User: One leucine on a strand of this DUF4437 domain-containing protein is surrounded by nanobody side chains. How does the starting design sit around it?

Target: MASRSQDLTPLASKESMTKTGVKITYLWGSLEEGEFRGALLKFPPGVSAALSSKANTLHAVLIKGKIAYQTQSSLKALKPGSYFGSNGLHAHQLSFNDDDESFIYVRSDGEFDIILNPKP

Starting nanobody: QVQLVESGGGLVQAGGSLRLSCAASGFTFSYKLMAWYRQAPGKEREWVAAINPSGSDTKYADSVKGRFTISRDNAKNTVYLQMNSLKPEDTAVYYCYVIVSEEYWGQGTQVTVSA

The two are predicted to dock like this:
């Protein structure tokens, strides 16, 4: 993960579980409104998700796993190294492979939510 | 093994309607994003529509918005494409599409719209 934490003051690293079963590990940054944070998201296999962003800037990189991503103009197969993002309110539609956990790194300056289907 | 089987294609007059079906098996259908693509003679395959697992979020290519409706029945493992106000430029082979661990395509169903 290039350039995480190099420009930031001391960071709290936290692992947490969303109520939907996605593990979020905050790697650097601040959860204050408008400040950037970096997080690693771990998704179970065989689910789908809506990643709903309220951030001015959200950037995401697929680290591990194969996923389907719905763009405005296609359904794309993403592989490790693939990137997606948004500016402002946006819901990212994803479905995850049936075989293994998938990891997504997210950098954002605002709040985002994850809704899995099926719910745990 | 993943299978996608399209049906419902045929010959129709311009302005007419057709309903395509795609029966899916070999994966957890209710958890997957599904899409329709089409390929006209001599052209590249192009995206037509997509639907999320619950059916609550649908997306369409600009060329079909307002005329086509994607839907799904998770109890029957089937995705549909209702095609209304058909035009000769809608003539193509229509393919059902899913990404599970890999990309999977159906064999396609021919839609022919005569003037």
């Amino acid at each position: 993960m290039a350039s995480r934490s190099q420009d930031l003051t001391p960071l709290a690293s936290k692992e947490s579980m969303t109520k939907t079963g996605v593990k979020i590990t905050y790697l650097w940054g601040s959860l204050e409104e408008g400040e950037f944070r970096g997080a690693l998201l771990k998704f179970p296999p065989g689910v789908s998700a809506a990643l709903s962003s309220k951030a001015n800037t959200l950037h995401a990189v697929l680290i591990k796993g194969k996923i389907a991503y719905q763009t405005q103009s296609s359904l794309k197969a993403l592989k490790p190294g693939s990137y997606f993002g948004s500016n402002g309110l946006h819901a990212h539609q994803l479905s995850f492979n049936d075989d293994d956990e998938s990891f997504i790194y997210v950098r954002s300056d605002g709040e985002f939510d994850i809704i899995l289907n099926p719910k745990p | 093994q993943v299978q996608l089987v399209e049906s419902g294609g045929g010959l129709v007059q311009a302005g007419g309607s057709l309903r395509l079906s795609c029966a899916a098996s070999g994966f957890t259908f209710s958890y997957k994003l599904m899409a329709w693509y089409r390929q006209a003679p001599g052209k590249e395959r192009e995206w037509v529509a997509a639907i999320n697992p619950s059916g609550s979020d649908t997306k369409y290519a600009d060329s079909v918005k307002g005329r086509f409706t994607i839907s799904r029945d998770n109890a029957k493992n089937t995705v549909y494409l209702q095609m209304n106000s058909l035009k000769p430029e809608d003539t193509a082979v229509y393919y059902c599409y899913v990404i599970v661990s890999e990309e999977y395509w159906g064999q396609g169903t021919q839609v022919t719209v005569s003037a």

Advisor: All structures and binding effects here are computed predictions, with no experimental measurements behind them. Numbering each chain sequentially, without an antibody scheme, that leucine is target Leu75. Binder Leu33, Ala35, Tyr97 and Ile99 lie against it, and binder Tyr37 hydrogen-bonds to its backbone. Elsewhere, Lys32 in the binder's CDR1 forms a salt bridge with target Asp98.

User: What does Glu103Trp do in the binder's CDR3?

Advisor: Predicted affinity is lower than for the starting design. The glutamate rests against target Ala77, whereas the tryptophan mutant cannot be placed reliably. A bulky ring may fit poorly there, though that is an inference.

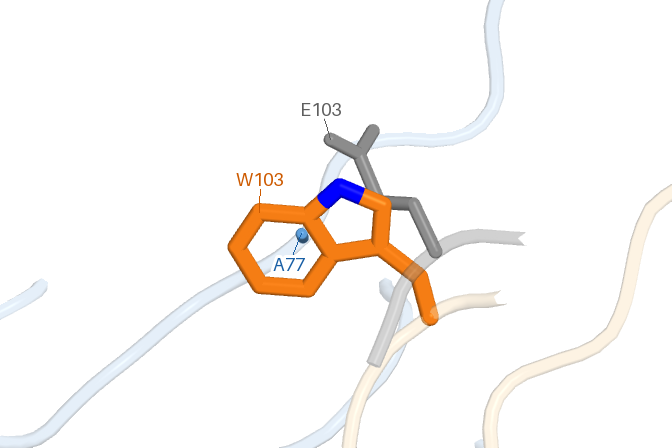
Glu103Trp near target Ala77, with the old side chain gray, the new one orange and the target blue. Dashes in these pictures mark polar contacts in a single prediction; the text counts only contacts that most of the models share.

User: And Ala50Leu in CDR2?

Advisor: This also lowers predicted affinity, so the starting design stays. The alanine only grazes target Gln70, and the mutant has no dependable binding geometry. There may be too little room for leucine's extra carbons.

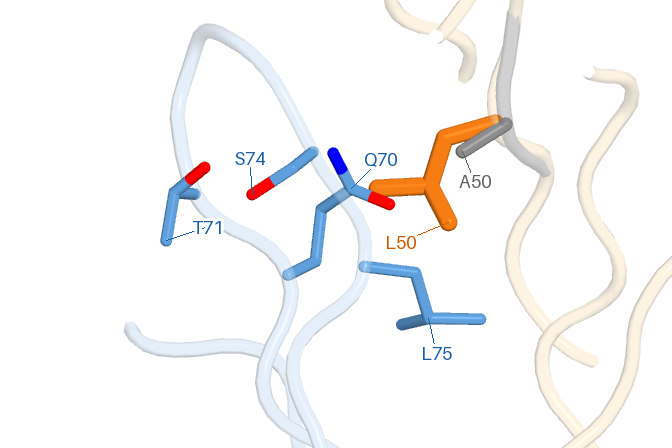
Ala50Leu laid onto the earlier design's pose, with target Gln70, Thr71, Ser74 and Leu75.

User: How does Asp57Glu compare?

Advisor: Predicted affinity is essentially unchanged, and the substitution is not kept. This CDR2 aspartate hydrogen-bonds to target Gln93, which the longer glutamate merely brushes. That bond appears to contribute little.

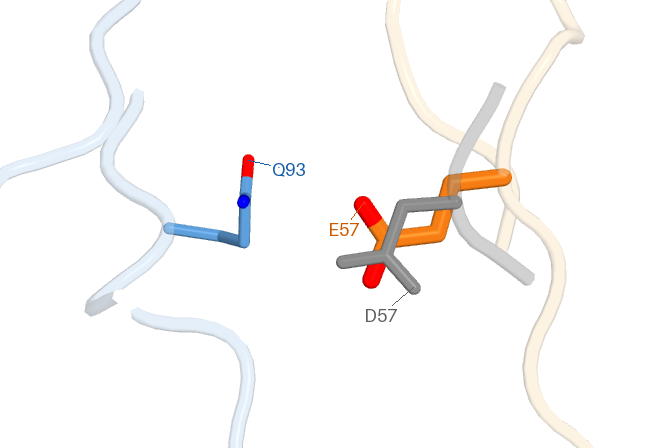
Asp57Glu beside target Gln93.

User: What about Glu102Asp in CDR3?

Advisor: Predicted affinity is higher, making this the best design so far. The glutamate has no consistent partner, while the shorter aspartate just reaches target Lys66. Binder Leu33 also gains a backbone hydrogen bond to target Ser95. An acid near a lysine is chemically sensible, but such a faint contact does not establish the cause.

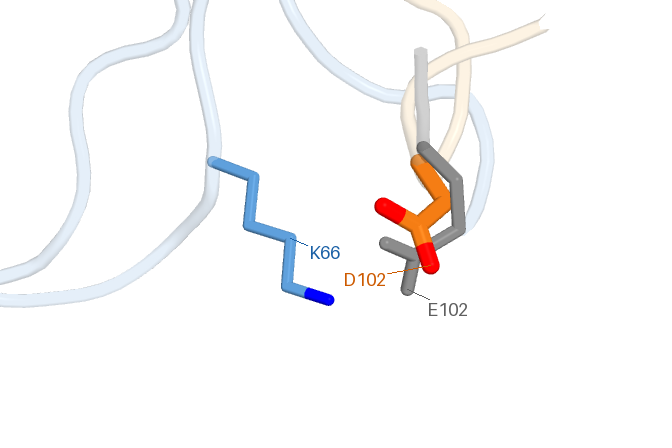
Glu102Asp with target Lys66.

User: With Asp102 in place, what does Ile99Leu do?

Advisor: It raises predicted affinity and is carried forward. In CDR3, the isoleucine lies against target Ala68, Lys76 and Ala77, while leucine settles along Lys66, Ile67 and Ala68. Branching farther from the backbone may suit that strand better.

Other contacts shift too. Binder Tyr97 bonds to the backbone of target Ala77, binder Pro53 meets target Asn117, and binder Asp57 regains its intermittent bond to target Gln93. Binder Leu33 loses touch with target Ala68. The benefit may therefore be spread across the interface.

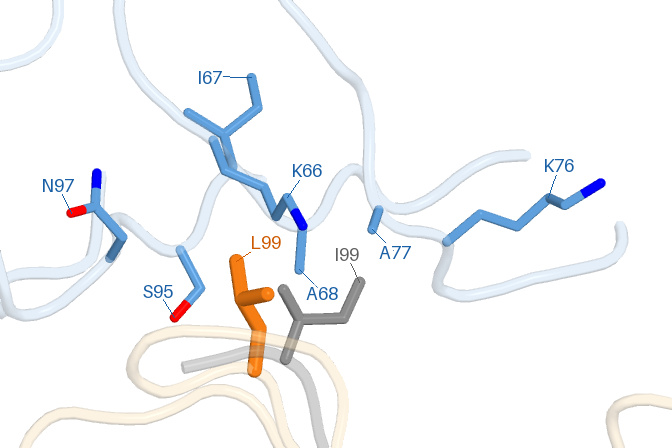
Ile99Leu among target Lys66, Ile67, Ala68, Lys76 and Ala77.

User: How does Lys32Arg fare in CDR1?

Advisor: Predicted affinity is far lower than for the best design so far. The lysine pairs with target Asp98 and hydrogen-bonds to the backbone of target Phe96. Arginine keeps the charge but yields no convincing arrangement, suggesting that its broad, flat tip cannot replace lysine's compact one.

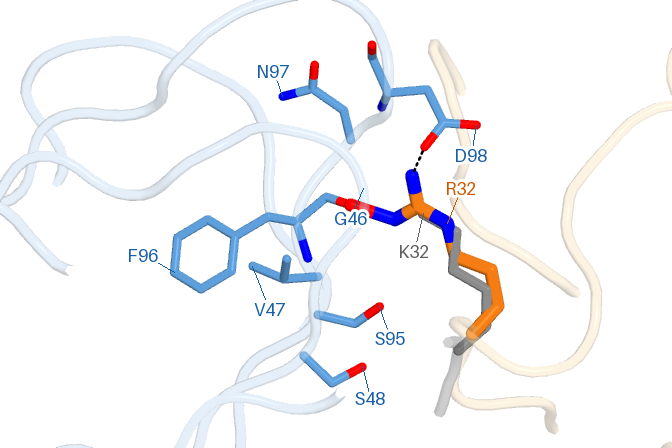
Lys32Arg with nearby target residues, including Phe96, Asn97 and Asp98.

User: And next door, Leu33Pro?

Advisor: The mutant has much lower predicted affinity. The leucine nestles among target Leu75, Gln93 and Ser95; with proline, the nanobody's placement is uncertain. Proline has less reach, restricts the backbone and lacks an amide hydrogen, any of which could matter beside a target strand.

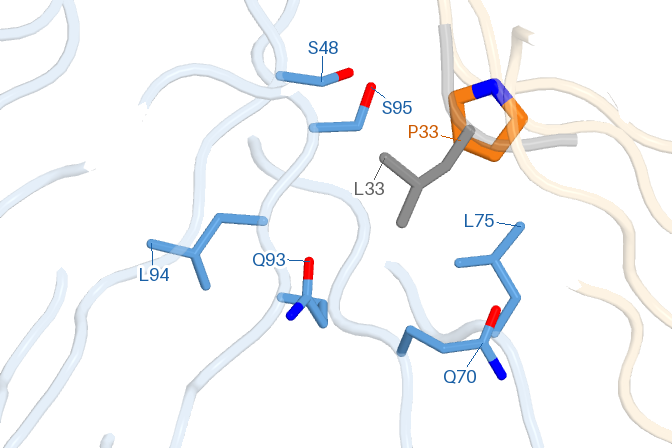
Leu33Pro facing target Leu75, Gln93, Leu94 and Ser95.

User: What happens with Ser101His in CDR3?

Advisor: Higher predicted affinity makes this the best design so far. The serine only skims target Lys66 and Asp99, whereas histidine lies against Asp99 and hydrogen-bonds to it. A longer polar side chain plausibly suits this acidic loop. Binder Asp102 also settles against target Lys66, while the bond from binder Asp57 to target Gln93 drops out.

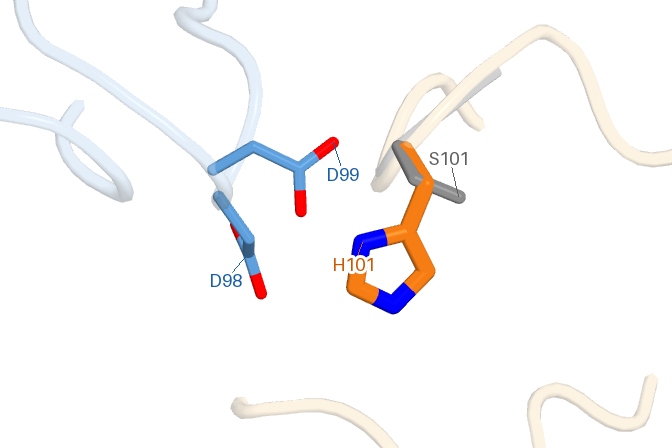
Ser101His beside target Asp98 and Asp99.

User: What does Tyr97Ser do at the base of CDR3?

Advisor: It lowers predicted affinity sharply. The tyrosine covers target Leu75 and hydrogen-bonds to the backbone of target Ala77. The mutant gives no trustworthy complex to inspect, but serine is probably too short for either job, despite its hydroxyl.

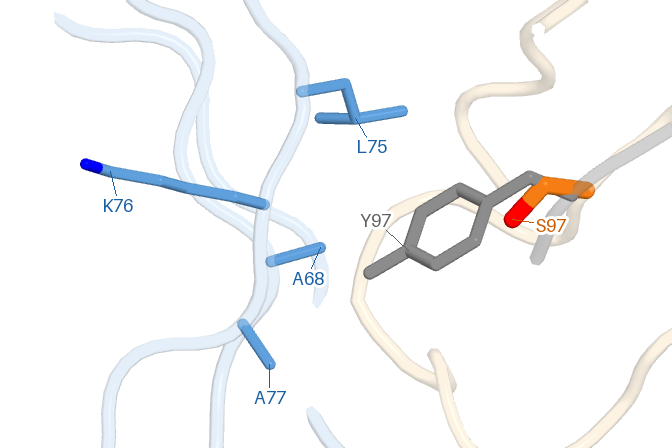
Tyr97Ser laid onto the earlier design's pose, with target Ala68, Leu75, Lys76 and Ala77.

User: Asp102Glu restores the original residue. What follows?

Advisor: There is little change in predicted affinity, and Asp102 stays. The aspartate now leans on target Lys66 and forms a salt bridge with it, while glutamate makes no lasting contact. The bridge thus seems dispensable here, and aspartate's earlier advantage may depend on its neighbours, which now differ.

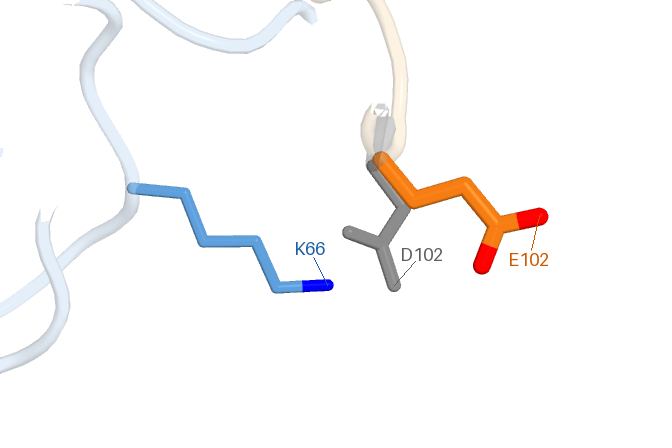
Asp102Glu with target Lys66.

User: How about Tyr31Phe in CDR1?

Advisor: Predicted affinity stays about level, so the tyrosine is retained. Either ring rests on target Pro118, and either residue's backbone bonds to target Ser48, so the hydroxyl appears unnecessary. Binder Asp102 loses its close fit against target Lys66 at no evident cost.

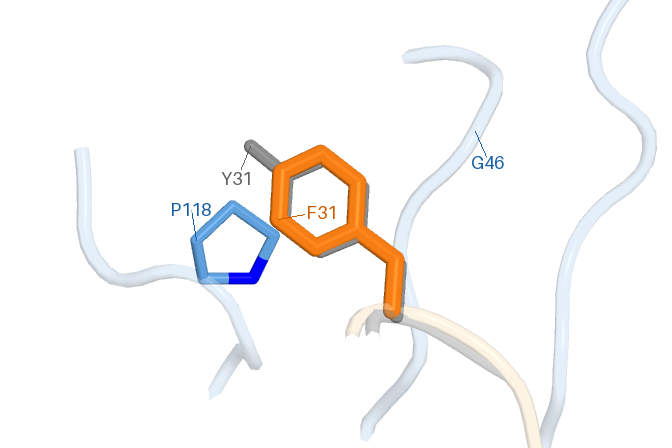
Tyr31Phe near target Gly46 and Pro118.

User: What is the result of Tyr97Thr?

Advisor: Predicted affinity is far lower. Where tyrosine engages target Leu75 and the Ala77 backbone, threonine leaves the binding mode unresolved. Together with the serine mutant, this suggests that a hydroxyl is insufficient without the ring's surface and reach.

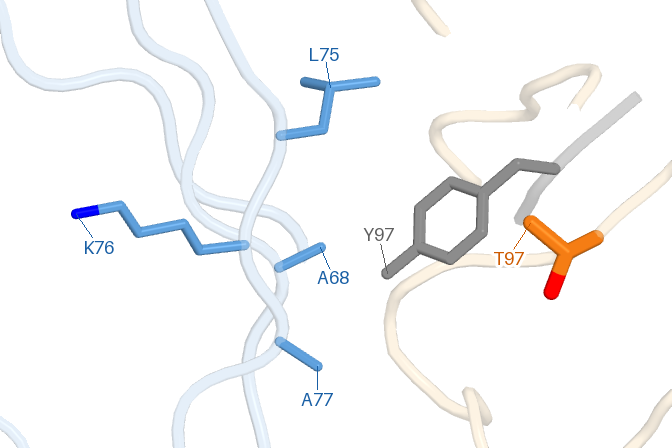
Tyr97Thr with target Ala68, Leu75, Lys76 and Ala77.

User: And Leu33Val?

Advisor: This gives much lower predicted affinity. Valine still touches target Leu75 and Ser95, but loses leucine's contact with Gln93 and its backbone bond to Ser95. Binder Ala35 also parts from target Leu75, binder Tyr97 loses its bond to target Ala77, and binder Asp102 eases off target Lys66. Hydrophobicity alone seems insufficient, as the shorter side chain apparently unsettles the wider interface.

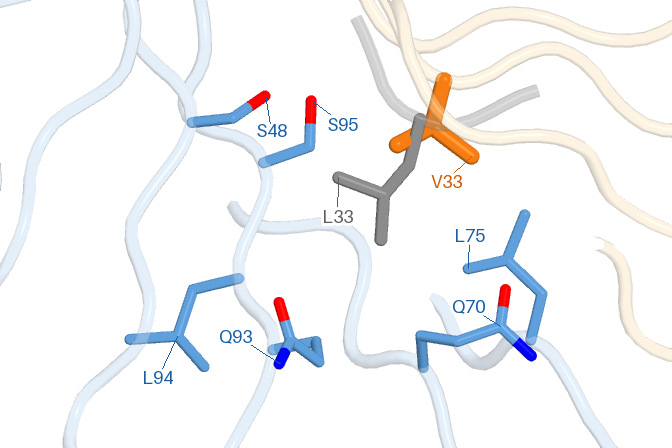
Leu33Val facing target Leu75, Gln93, Leu94 and Ser95.

User: What comes of Glu103Val?

Advisor: Predicted affinity falls a long way. In the best design so far, the glutamate touches target Ala77 and hydrogen-bonds to its backbone; valine finds no stable partner. Binder Tyr31 loses target Ser48 and Pro118, and binder Leu33 loses target Gln93. New contacts from binder Trp47, Lys59 and Leu99 to target Leu75, Gln72 and Asn97, respectively, do not compensate. Considering tryptophan too, this position seems to prefer a flexible polar side chain.

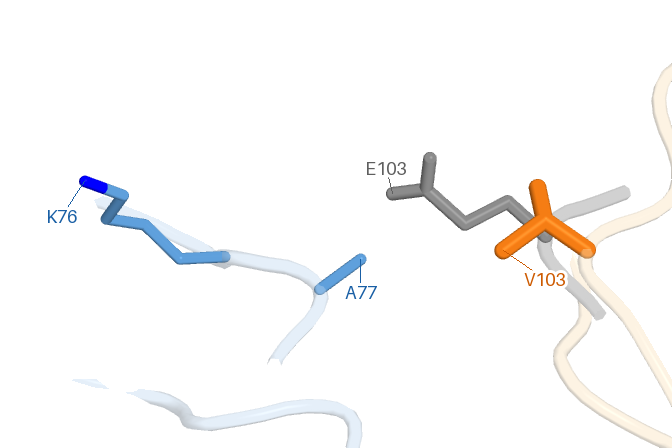
Glu103Val beside target Lys76 and Ala77.

User: How does Leu33Arg compare?

Advisor: Its predicted affinity is far lower. Arginine contacts and hydrogen-bonds to target Gln70, giving up leucine's hold on target Leu75, Gln93 and Ser95. Binder His101 gains a backbone bond to target Lys66, but binder Ala35, Tyr97 and Asp102 suffer the same losses as in Leu33Val. Proline, valine and arginine together point to a spot that fits leucine's particular shape.

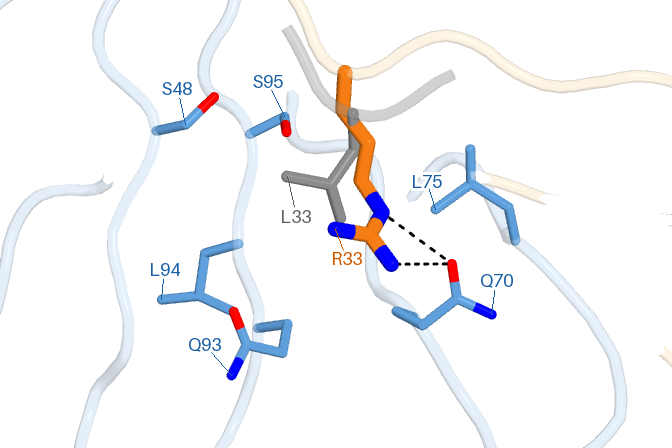
Leu33Arg among target Gln70, Leu75, Gln93 and Ser95.

User: What does Phe27Asn do in CDR1?

Advisor: Predicted affinity is lower, so the phenylalanine stays. It makes only glancing contact with target Asp98, whereas asparagine hydrogen-bonds to that residue, and binder Asp102 loosens from target Lys66. These contacts do not readily explain the result. The ring may support the shape of CDR1 itself.

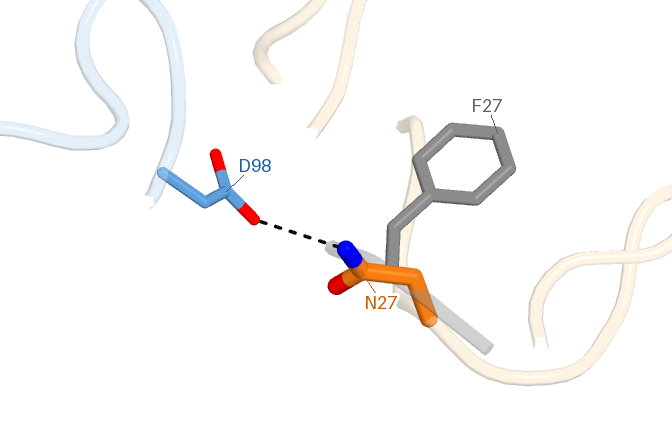
Phe27Asn near target Asp98.

User: Which design is best overall?

Advisor: The Ile99Leu/Ser101His/Glu102Asp mutant, with all its substitutions in CDR3. Its predicted affinity is far higher than the starting design's, and the modelled interface carries moderate confidence.

Final nanobody: QVQLVESGGGLVQAGGSLRLSCAASGFTFSYKLMAWYRQAPGKEREWVAAINPSGSDTKYADSVKGRFTISRDNAKNTVYLQMNSLKPEDTAVYYCYVLVHDEYWGQGTQVTVSA

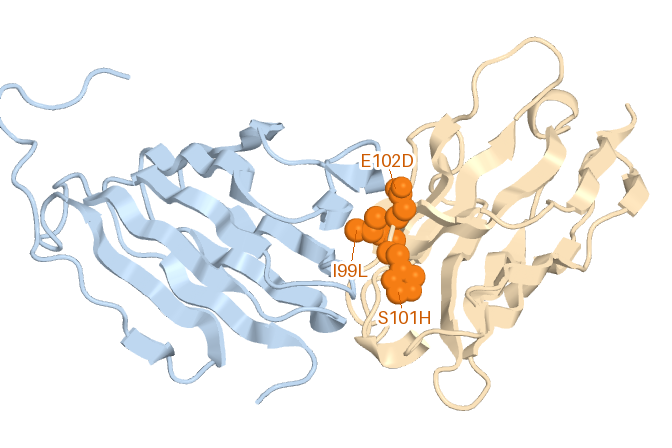
The whole final complex, with the target pale blue, the binder pale orange and side chains that differ from the start as orange spheres.

User: What does this target want from a binder?

Advisor: The predictions favor a close fit around target Leu75, with leucine at binder position 33 and tyrosine at 97, whose reach extends to the target's Ala77 backbone. On the polar side, they favor lysine at binder position 32 for target Asp98 and the Phe96 backbone, and glutamate at 103 for target Ala77. Within CDR3, leucine at 99 suits the stretch from target Lys66 to Ala68, and histidine at 101 suits target Asp99.

The case for aspartate at binder position 102 is weaker, since glutamate does about as well in the final setting. Position 31 accepts tyrosine or phenylalanine, and 57 accepts either acid.

In the binder, the predictions argue against small residues at 97, hydrophobic ones at 103, added bulk at 50 and removing the ring at 27. Even conservative swaps are costly at 32 and 33, where shape appears to matter as much as charge or hydrophobicity.